# A nanobody against the putative uridine kinase C227.14

## The starting design

The starting design is a nanobody of 117 residues, modelled against the putative uridine kinase C227.14 of Schizosaccharomyces pombe. Its three complementarity-determining regions (CDRs) lie across a target helix, a neighbouring strand and the surrounding loops. All structures and binding effects described here are predicted by a model, and none comes from an experiment.

Target sequence: MALQVDAPDVSSYDELYNRAVELLKHQQRVLIGLAGGPGSGKSTLCAILAKAWNERFGSEIVKIIPMDGFHYSLEELDRFDNPEKARALRGAEWTFDADLFYSLVRLMKKITDRELYAPSFDHAIGDPVVDDICVEPKNRILIFEGNYLLLNKPPWSDACKLYDIKAYLPVEHSVARARVAHRHLVSGLCATEEEAIERTDRNDMINLTFVEKNMVTPDIVLQQLRLKTVKTSSL

Starting nanobody: EVQLVESGGGLVQPGGSLTLSCAASGFTFRDFFLAWYRQAPGKKRELVAYITWGGATQYMDSVKGRFTISRDNAKNSVYLQMNSLRAEDTAVYYCAALPEPGDYDTWGQGTLVTVSS

Computed backbone of the complex, before any changes:
């Protein structure tokens, strides 16, 4: 049963918006690197921000580029020294094609007058889809979002030099653990709650800790989304 | 060392065809878009075509339907098939990786295409 209704503190979201808009006065494209560990809710937040900002502008000025399109494909992981381990630990930093990601960030920073393409990740297939996201000149604010965008390790750290704004969405570990375990169960990745928790602890929580210990200093620390808990009176 | 070496240019009559080739080395070829640019005397260098990692292509309007860009990642090569050539296609043609692989924009010598009677 839900015990409270929260109004979210949006001052950090407004700060991010205002800084992006100020930069647009002086440059064609603004790159935002928005990081958060597994279970932080970064994808949900990015979708909410993009919708709100595009409505304010009256155009699709914001485009989101998720890092998950840069997973090595399952075929690529099968060529690793230990393919079973690589598949089991998919989501760890080394299971992403960081060099390709850095190449994309450089491309999007430099070329602003043509259509360009980025890969996406198809959750139904469980693999990346090349050229699935079209970035157009009208997309003047690009939000890159993912676990490792602020990681202080090349080439992630080289990409950080290109973001105009570095934003971080922190999450309490108990909240992240619960969210990720639930997601593993609902998605069918895990058959039981016990399996989902064990997988979360051996993979996702390790990845979260790794990010927290090895990130560059963000420009803005974002407030966590506070979702209303709904009371169910009739069921 | 990053190298992009163009070849295949020459003198051709209007309506003719040429295939330009570019051999690349010194960088991870598959991580880049590949492009052809051209520069006619006294004109700015202009983007003719590019090809993405996944094979999607874009062309400037004046060459669409006549030119075809392709890439072969196994050979670290990018090609431009030019058909129905016109006098206005006369230029030095350059290949490039997008973004540039090094710290500086580096252009090769290019390959001259002359379309003339």
């Amino acid at each position: 049963m839900a015990l409270q209704v929260d109004a979210p503190d949006v001052s950090s979201y407004d700060e991010l918006y205002n800084r992006a808009v100020e930069l647009l006065k002086h440059q064609q494209r603004v790159l935002i690197g928005l990081a958060g560990g597994p279970g932080s809710g970064k994808s949900t937040l990015c979708a909410i921000l993009a919708k709100a900002w595009n409505e304010r502008f009256g155009s699709e000025i914001v485009k989101i580029i998720p890092m998950d399109g840069f997973h090595y494909s399952l075929e690529e992981l099968d060529r690793f020294d230990n393919p079973e381990k690589a598949r089991a630990l998919r989501g760890a930093e080394w299971t992403f094609d960081a060099d390709l990601f850095y190449s994309l960030v450089r491309l999007m920073k430099k070329i602003t007058d043509r259509e360009l393409y980025a890969p996406s990740f198809d959750h139904a297939i469980g693999d990346p889809v090349v050229d699935d996201i079209c970035v157009e000149p009208k997309n003047r604010i690009l939000i890159f979002e993912g676990n490792y965008l602020l990681l202080n390790k090349p080439p992630w750290s080289d990409a950080c030099k290109l973001y105009d704004i570095k934003a971080y969405l922190p999450v309490e570990h108990s909240v992240a653990r619960a969210r990720v375990a639930h997601r593993h169960l609902v998605s069918g990745l895990c058959a039981t709650e016990e399996e989902a928790i064990e997988r979360t602890d051996r993979n996702d929580m390790i990845n979260l800790t790794f990010v927290e210990k090895n990130m560059v200093t963000p420009d803005i620390v974002l407030q966590q989304l506070r979702l209303k808990t709904v009371k169910t009176s009739s069921l | 060392e990053v190298q992009l070496v163009e070849s295949g240019g020459g003198l051709v009559q209007p309506g003719g065809s040429l295939t330009l080739s570019c051999a690349a080395s010194g960088f991870t070829f598959r991580d880049f878009f590949l492009a052809w640019y051209r520069q006619a005397p006294g004109k700015k260098r202009e983007l003719v075509a590019y090809i993405t990692w996944g094979g999607a292509t874009q062309y400037m309007d004046s060459v669409k339907g006549r030119f075809t860009i392709s890439r072969d990642n196994a050979k670290n090569s990018v090609y431009l098939q030019m058909n129905s050539l016109r006098a206005e296609d006369t230029a030095v043609y350059y290949c490039a990786a997008l973004p540039e692989p090094g710290d500086y924009d580096t252009w090769g010598q290019g390959t001259l295409v002359t379309v003339s009677s």

Residues are numbered sequentially along each chain, without an antibody numbering scheme.

In CDR1, Arg30 forms a salt bridge with target Asp97, Asp31 lies against target Leu100, and Phe33 rests on target Leu107 and Leu116. CDR2 reaches the target helix through Trp53 and also meets target Glu115, Tyr117 and Asp131. CDR3 lays Leu98 and Pro99 against target Arg106, Leu107 and Ile111, while its Glu100 and Asp105 pair with target Lys110. Framework residue Leu47 touches target Arg114.

Each round makes one mutation in the template, the best nanobody so far, and is judged against it.

## CDR1 and CDR2 at the helix and nearby loops

Round 1 changes Gly54 to Val in CDR2, and predicted binding is greatly reduced. The backbone of the glycine forms a hydrogen bond with target Asp131, whereas the valine variant cannot be placed reliably on the target. Valine branches close to the backbone and may be unable to adopt the shape this loop needs, although an uncertain structure cannot confirm that. The starting design remains the template.

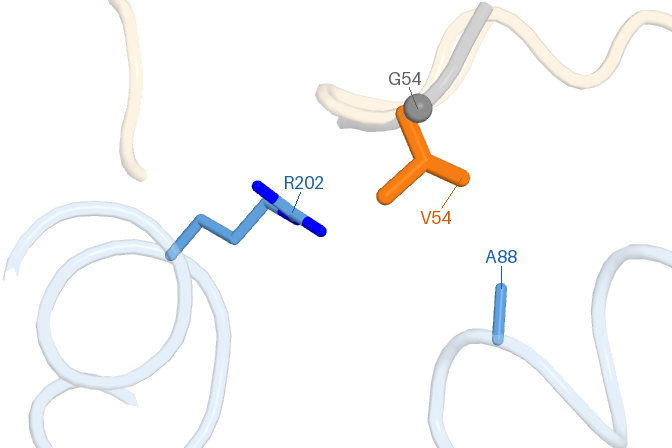
Gly54 to Val, with the old binder laid onto the new pose, showing the old residue in gray, the new one in orange and target Ala88 and Arg202 in blue. In every panel, a dashed line is a polar contact in that particular model; the text follows the consensus of the predictions, so the two can differ.

Round 2 changes Asp31 to Leu in CDR1, and predicted binding is greatly improved. The aspartate holds a negative charge close to target Asp97. Leucine preserves the contact with target Leu100 and the backbone hydrogen bond to target Ser103, and it also lies against target Asp99. The likely explanation is that a repulsion disappears while Leu100 gains a hydrophobic partner. Leu31 is carried forward.

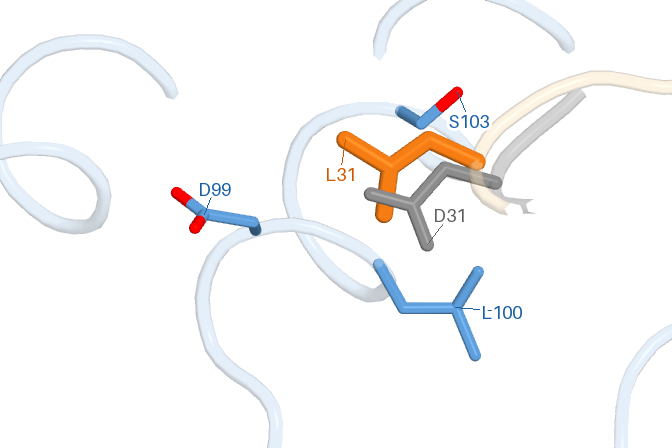
Asp31 to Leu, with target Asp99, Leu100 and Ser103.

In round 3, the neighbouring CDR1 mutation Phe32 to His leaves predicted binding essentially unchanged. Phenylalanine only grazes target Ser103 and Arg106, and histidine only Ser103, so there seems to be little direct contact to lose. Elsewhere, binder Asp105 gains a salt bridge with target Lys110, while binder Gln58 loses a hydrogen bond to target Tyr117. The template keeps Phe32.

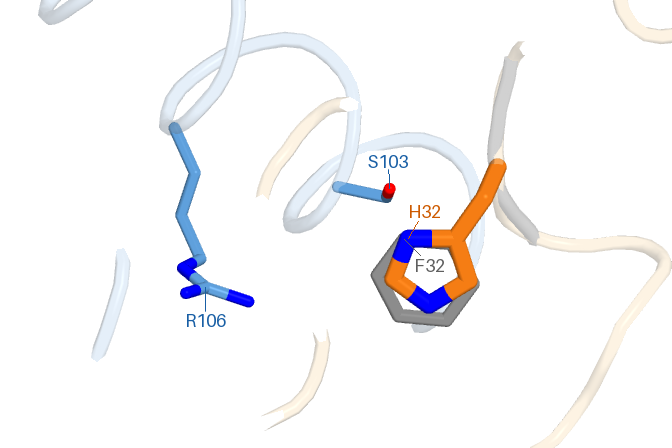
Phe32 to His, beside target Ser103 and Arg106.

Round 4 returns to CDR2 with Gly54 to His, which ranks about level with the template. The glycine now makes only marginal contact with target Val130 and Asp131. Histidine rests against Val130, and binder Tyr50 and Gln58 gain contacts with target Leu116 and Tyr117, without evident benefit. Since a large side chain fits here, bulk alone is unlikely to explain the valine result. Branching may matter, but so may the template, which now contains Leu31. Gly54 stays.

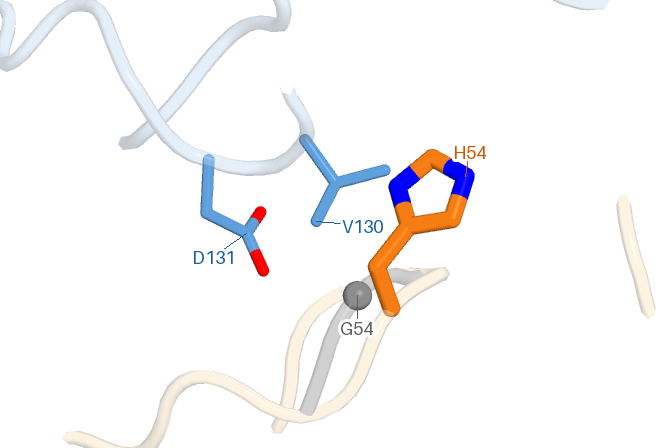
Gly54 to His, with target Val130 and Asp131.

Predicted binding is weaker in round 5, which changes Phe32 to Gln. Like histidine, glutamine merely brushes target Ser103. Binder Tyr50 gains contacts with target Leu116 and Tyr117, and binder Pro99 with Ser103, so the contacts do not explain the decline. The mutation is dropped.

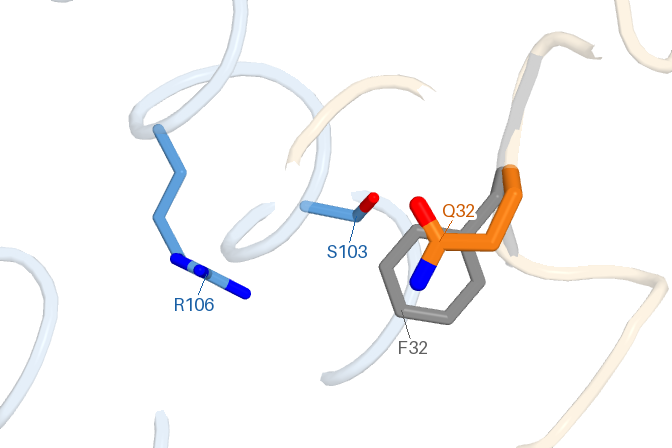
Phe32 to Gln, beside target Ser103 and Arg106.

In round 6, Trp53 to Gln in CDR2 is predicted to boost binding. Tryptophan lies against target Phe70, Leu100 and Leu104, and of these glutamine retains only Leu100. A loss of hydrophobic contact would usually be costly, so the contacts alone do not account for the gain. Possibly the smaller, more flexible side chain lets the surrounding loops settle more comfortably. Gln53 joins Leu31 in the template.

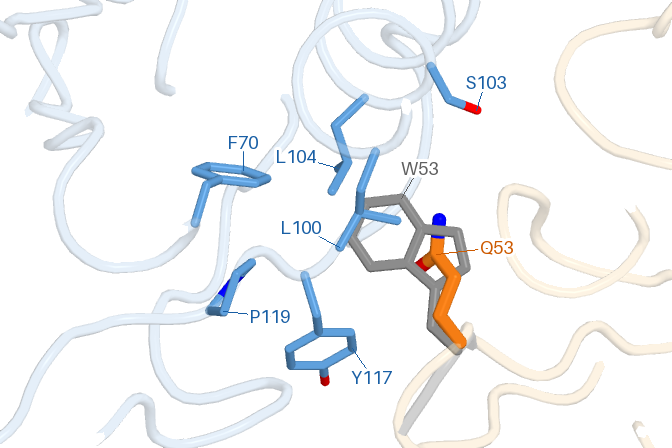
Trp53 to Gln, among target residues that include Phe70, Leu100 and Leu104.

Round 7 changes Phe32 to Asn, with no appreciable effect on predicted binding. Asparagine keeps the faint contact with target Ser103 but not that with target Arg106. Binder Glu100 gains a salt bridge with Arg106, while binder Gln58 loses its hydrogen bond to target Glu115. Histidine and asparagine are both tolerated, albeit in different templates, so neither polarity nor loss of the ring readily explains the glutamine result. Phe32 is retained.

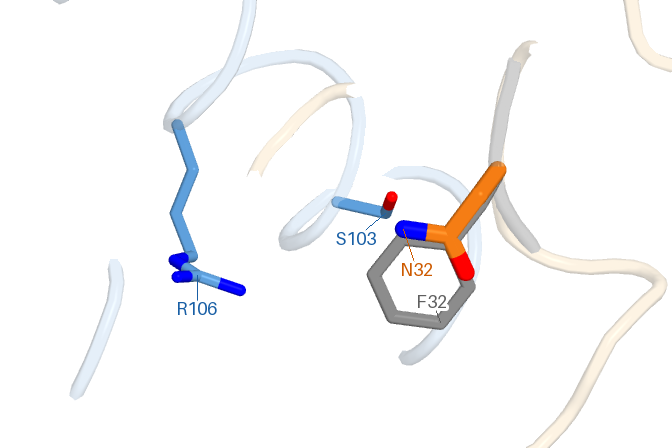
Phe32 to Asn, beside target Ser103 and Arg106.

## CDR1 between the helix and the strand

Round 8 changes Phe33 to His, and by the model the variant is far less likely to bind. Phenylalanine spans Leu107 on the target helix and Leu116 on the target strand. With histidine, the model finds no dependable arrangement of the complex, so new contacts cannot be read from it. A smaller, more polar ring is plausibly a poor partner for these leucines. The template is unchanged.

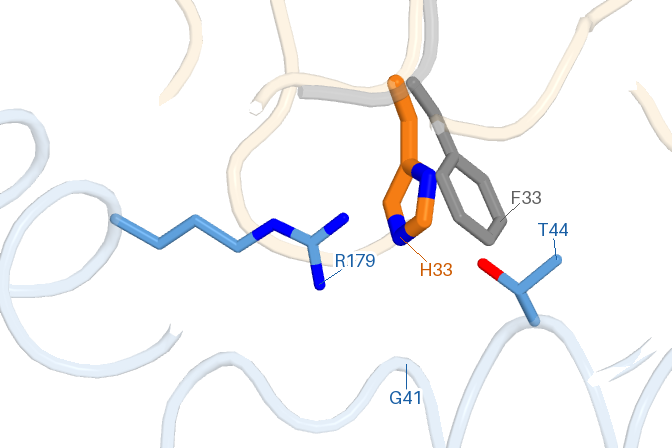
Phe33 to His, with the old binder laid onto the new pose and target Gly41, Thr44 and Arg179 drawn.

Round 9 changes Phe33 to Tyr, and predicted binding is slightly stronger. Tyrosine keeps the contacts with target Leu107 and Leu116, reaches target Leu104, and forms a hydrogen bond with the backbone of target Tyr117. Taken with the histidine result, this suggests that the site accepts a polar group if the hydrophobic ring remains and the group has a partner. Burying a hydroxyl costs some of its bonding to water, which may be why the gain is small. Tyr33 enters the template.

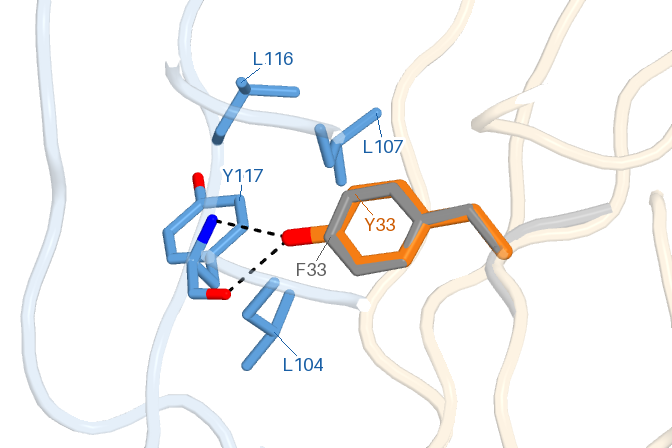
Phe33 to Tyr, with target Leu104, Leu107, Leu116 and Tyr117.

## The flanks of the site

In round 10, Ala56 to Arg in CDR2 ranks about the same as the template. Both residues lie against target Tyr117 and Asp131. Alanine forms a hydrogen bond to Asp131 through its own backbone, whereas arginine bonds to the backbone of Asp131. Binder Gly102 gains a hydrogen bond to target Arg106, but binder Thr52, Gly55 and Gln58 lose interactions with target Tyr117, Asp131 and Glu115, respectively. No salt bridge appears despite the nearby aspartate, and the gains and losses may roughly cancel. Ala56 stays.

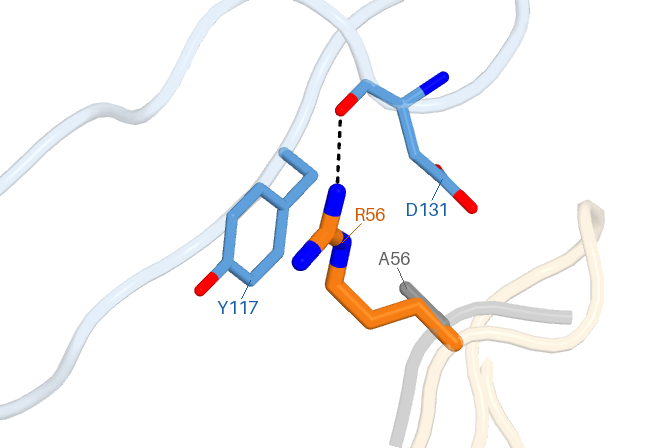
Ala56 to Arg, with target Tyr117 and Asp131.

Round 11 changes Leu98 to Ile in CDR3 and is predicted to diminish binding. Leucine touches target Ile111, and isoleucine touches both that residue and target Leu107, while binder Thr52 loses its packing against target Asp131. The two side chains have the same size but branch at different points, so isoleucine may shift how the nanobody sits. Even a conservative mutation that adds a contact can rank worse. The template keeps Leu98.

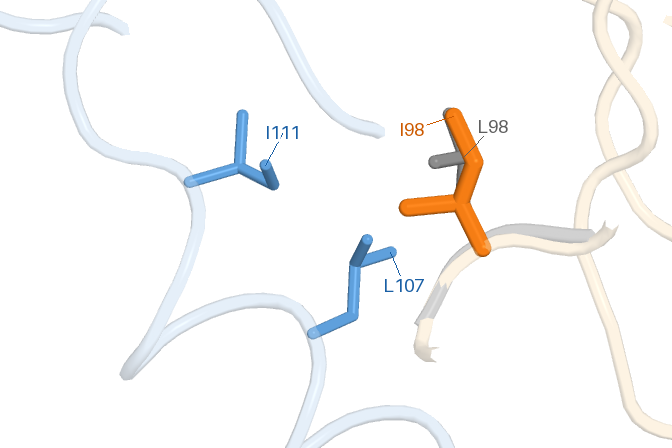
Leu98 to Ile, with target Leu107 and Ile111.

Predicted binding holds steady in round 12, which changes Leu31 to Phe in CDR1. Phenylalanine reproduces the contacts of leucine with target Asp99 and Leu100, along with the backbone hydrogen bond to target Ser103. Binder Pro99 gains contact with Ser103, and binder Gly55 loses its hydrogen bond to target Asp131. The tie suggests that being uncharged and hydrophobic matters more here than exact shape. Leu31 is retained.

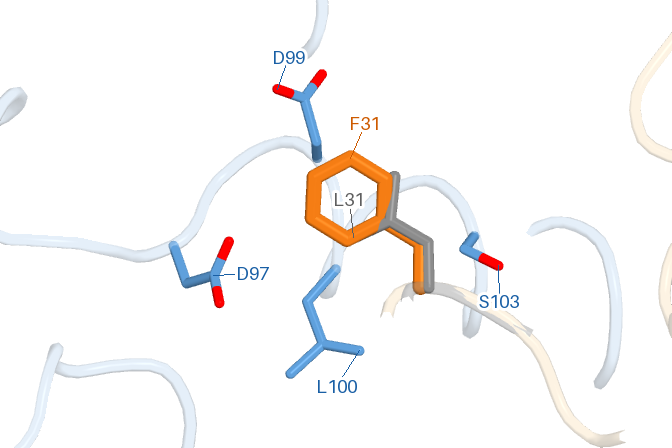
Leu31 to Phe, with target Asp97, Asp99, Leu100 and Ser103.

## CDR2 at the loop before the strand

Round 13 changes Tyr50 to Ile, leaving predicted binding about where it was. Tyrosine forms a hydrogen bond with the backbone of target Glu115. Isoleucine has no hydroxyl and instead leans on target Arg114, while binder Gln58 picks up a bond to the Glu115 backbone, perhaps compensating. Binder Leu47 loses contact with Arg114, and binder Thr52 its packing against target Tyr117 and Asp131. The mutation is not kept.

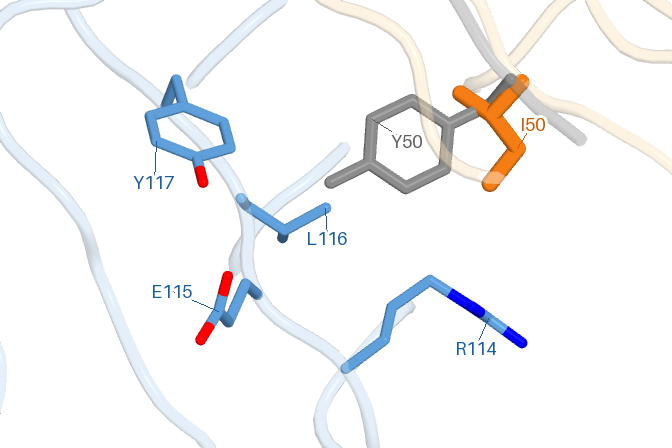
Tyr50 to Ile, with target Arg114, Glu115, Leu116 and Tyr117.

In round 14, Tyr50 to Met ranks roughly equal to the template. Methionine also trades the tyrosine hydrogen bond for contact with target Arg114. Binder Gln58 lies against target Glu115 and moves its hydrogen bond to that residue's backbone, while binder Thr52 and Gly55 lose interactions with target Asp131. This region appears to allow alternative arrangements of similar value. Tyr50 stays.

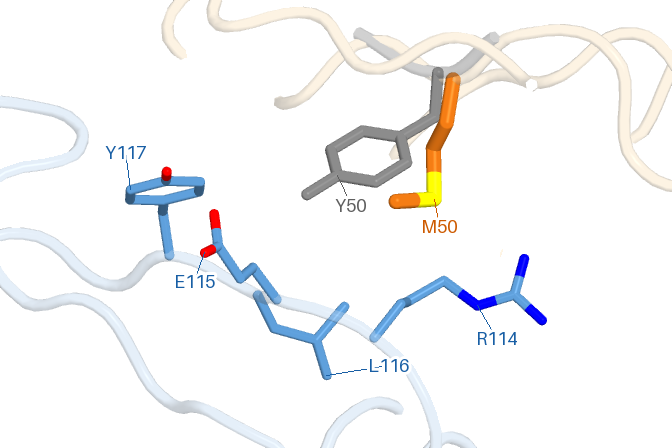
Tyr50 to Met, with target Arg114, Glu115, Leu116 and Tyr117.

## The whole interface

The best design carries Asp31 to Leu, Trp53 to Gln and Phe33 to Tyr. It ranks far better than the start, and its interface is predicted with confidence.

Final nanobody: EVQLVESGGGLVQPGGSLTLSCAASGFTFRLFYLAWYRQAPGKKRELVAYITQGGATQYMDSVKGRFTISRDNAKNSVYLQMNSLRAEDTAVYYCAALPEPGDYDTWGQGTLVTVSS

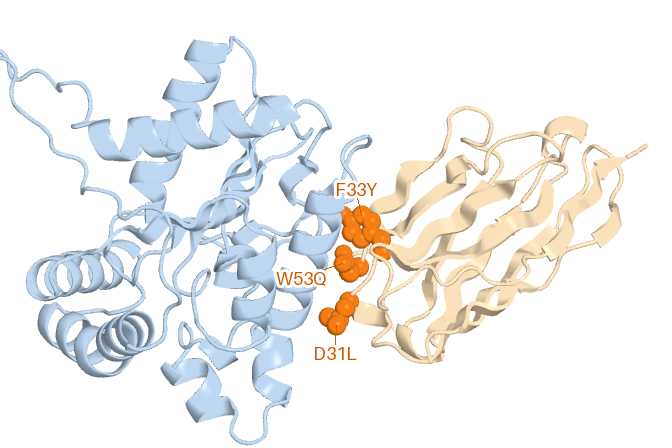
The final complex, with the target in pale blue, the binder in pale orange and the changed side chains Leu31, Tyr33 and Gln53 as orange spheres.

The predictions favor a binder that covers target Leu100, Leu104, Leu107 and Leu116 and surrounds them with polar contacts. Binder position 31 does best with a hydrophobic side chain such as leucine or phenylalanine, and position 33 with a six-membered aromatic ring, tyrosine being slightly ahead. Glutamine is preferred to tryptophan at 53, and leucine to isoleucine at 98. Around this core, binder Arg30 and Glu100 pair with target Asp97 and Lys110, and binder Thr52 and Gln58 bond to target Asp131 and Glu115, although no round mutates these residues.

Binder positions 50 and 56 tolerate the replacements tried, without gain. The model disfavors aspartate at binder position 31, close to target Asp97, as well as histidine at 33, glutamine at 32 and, at least in the starting design, valine at 54.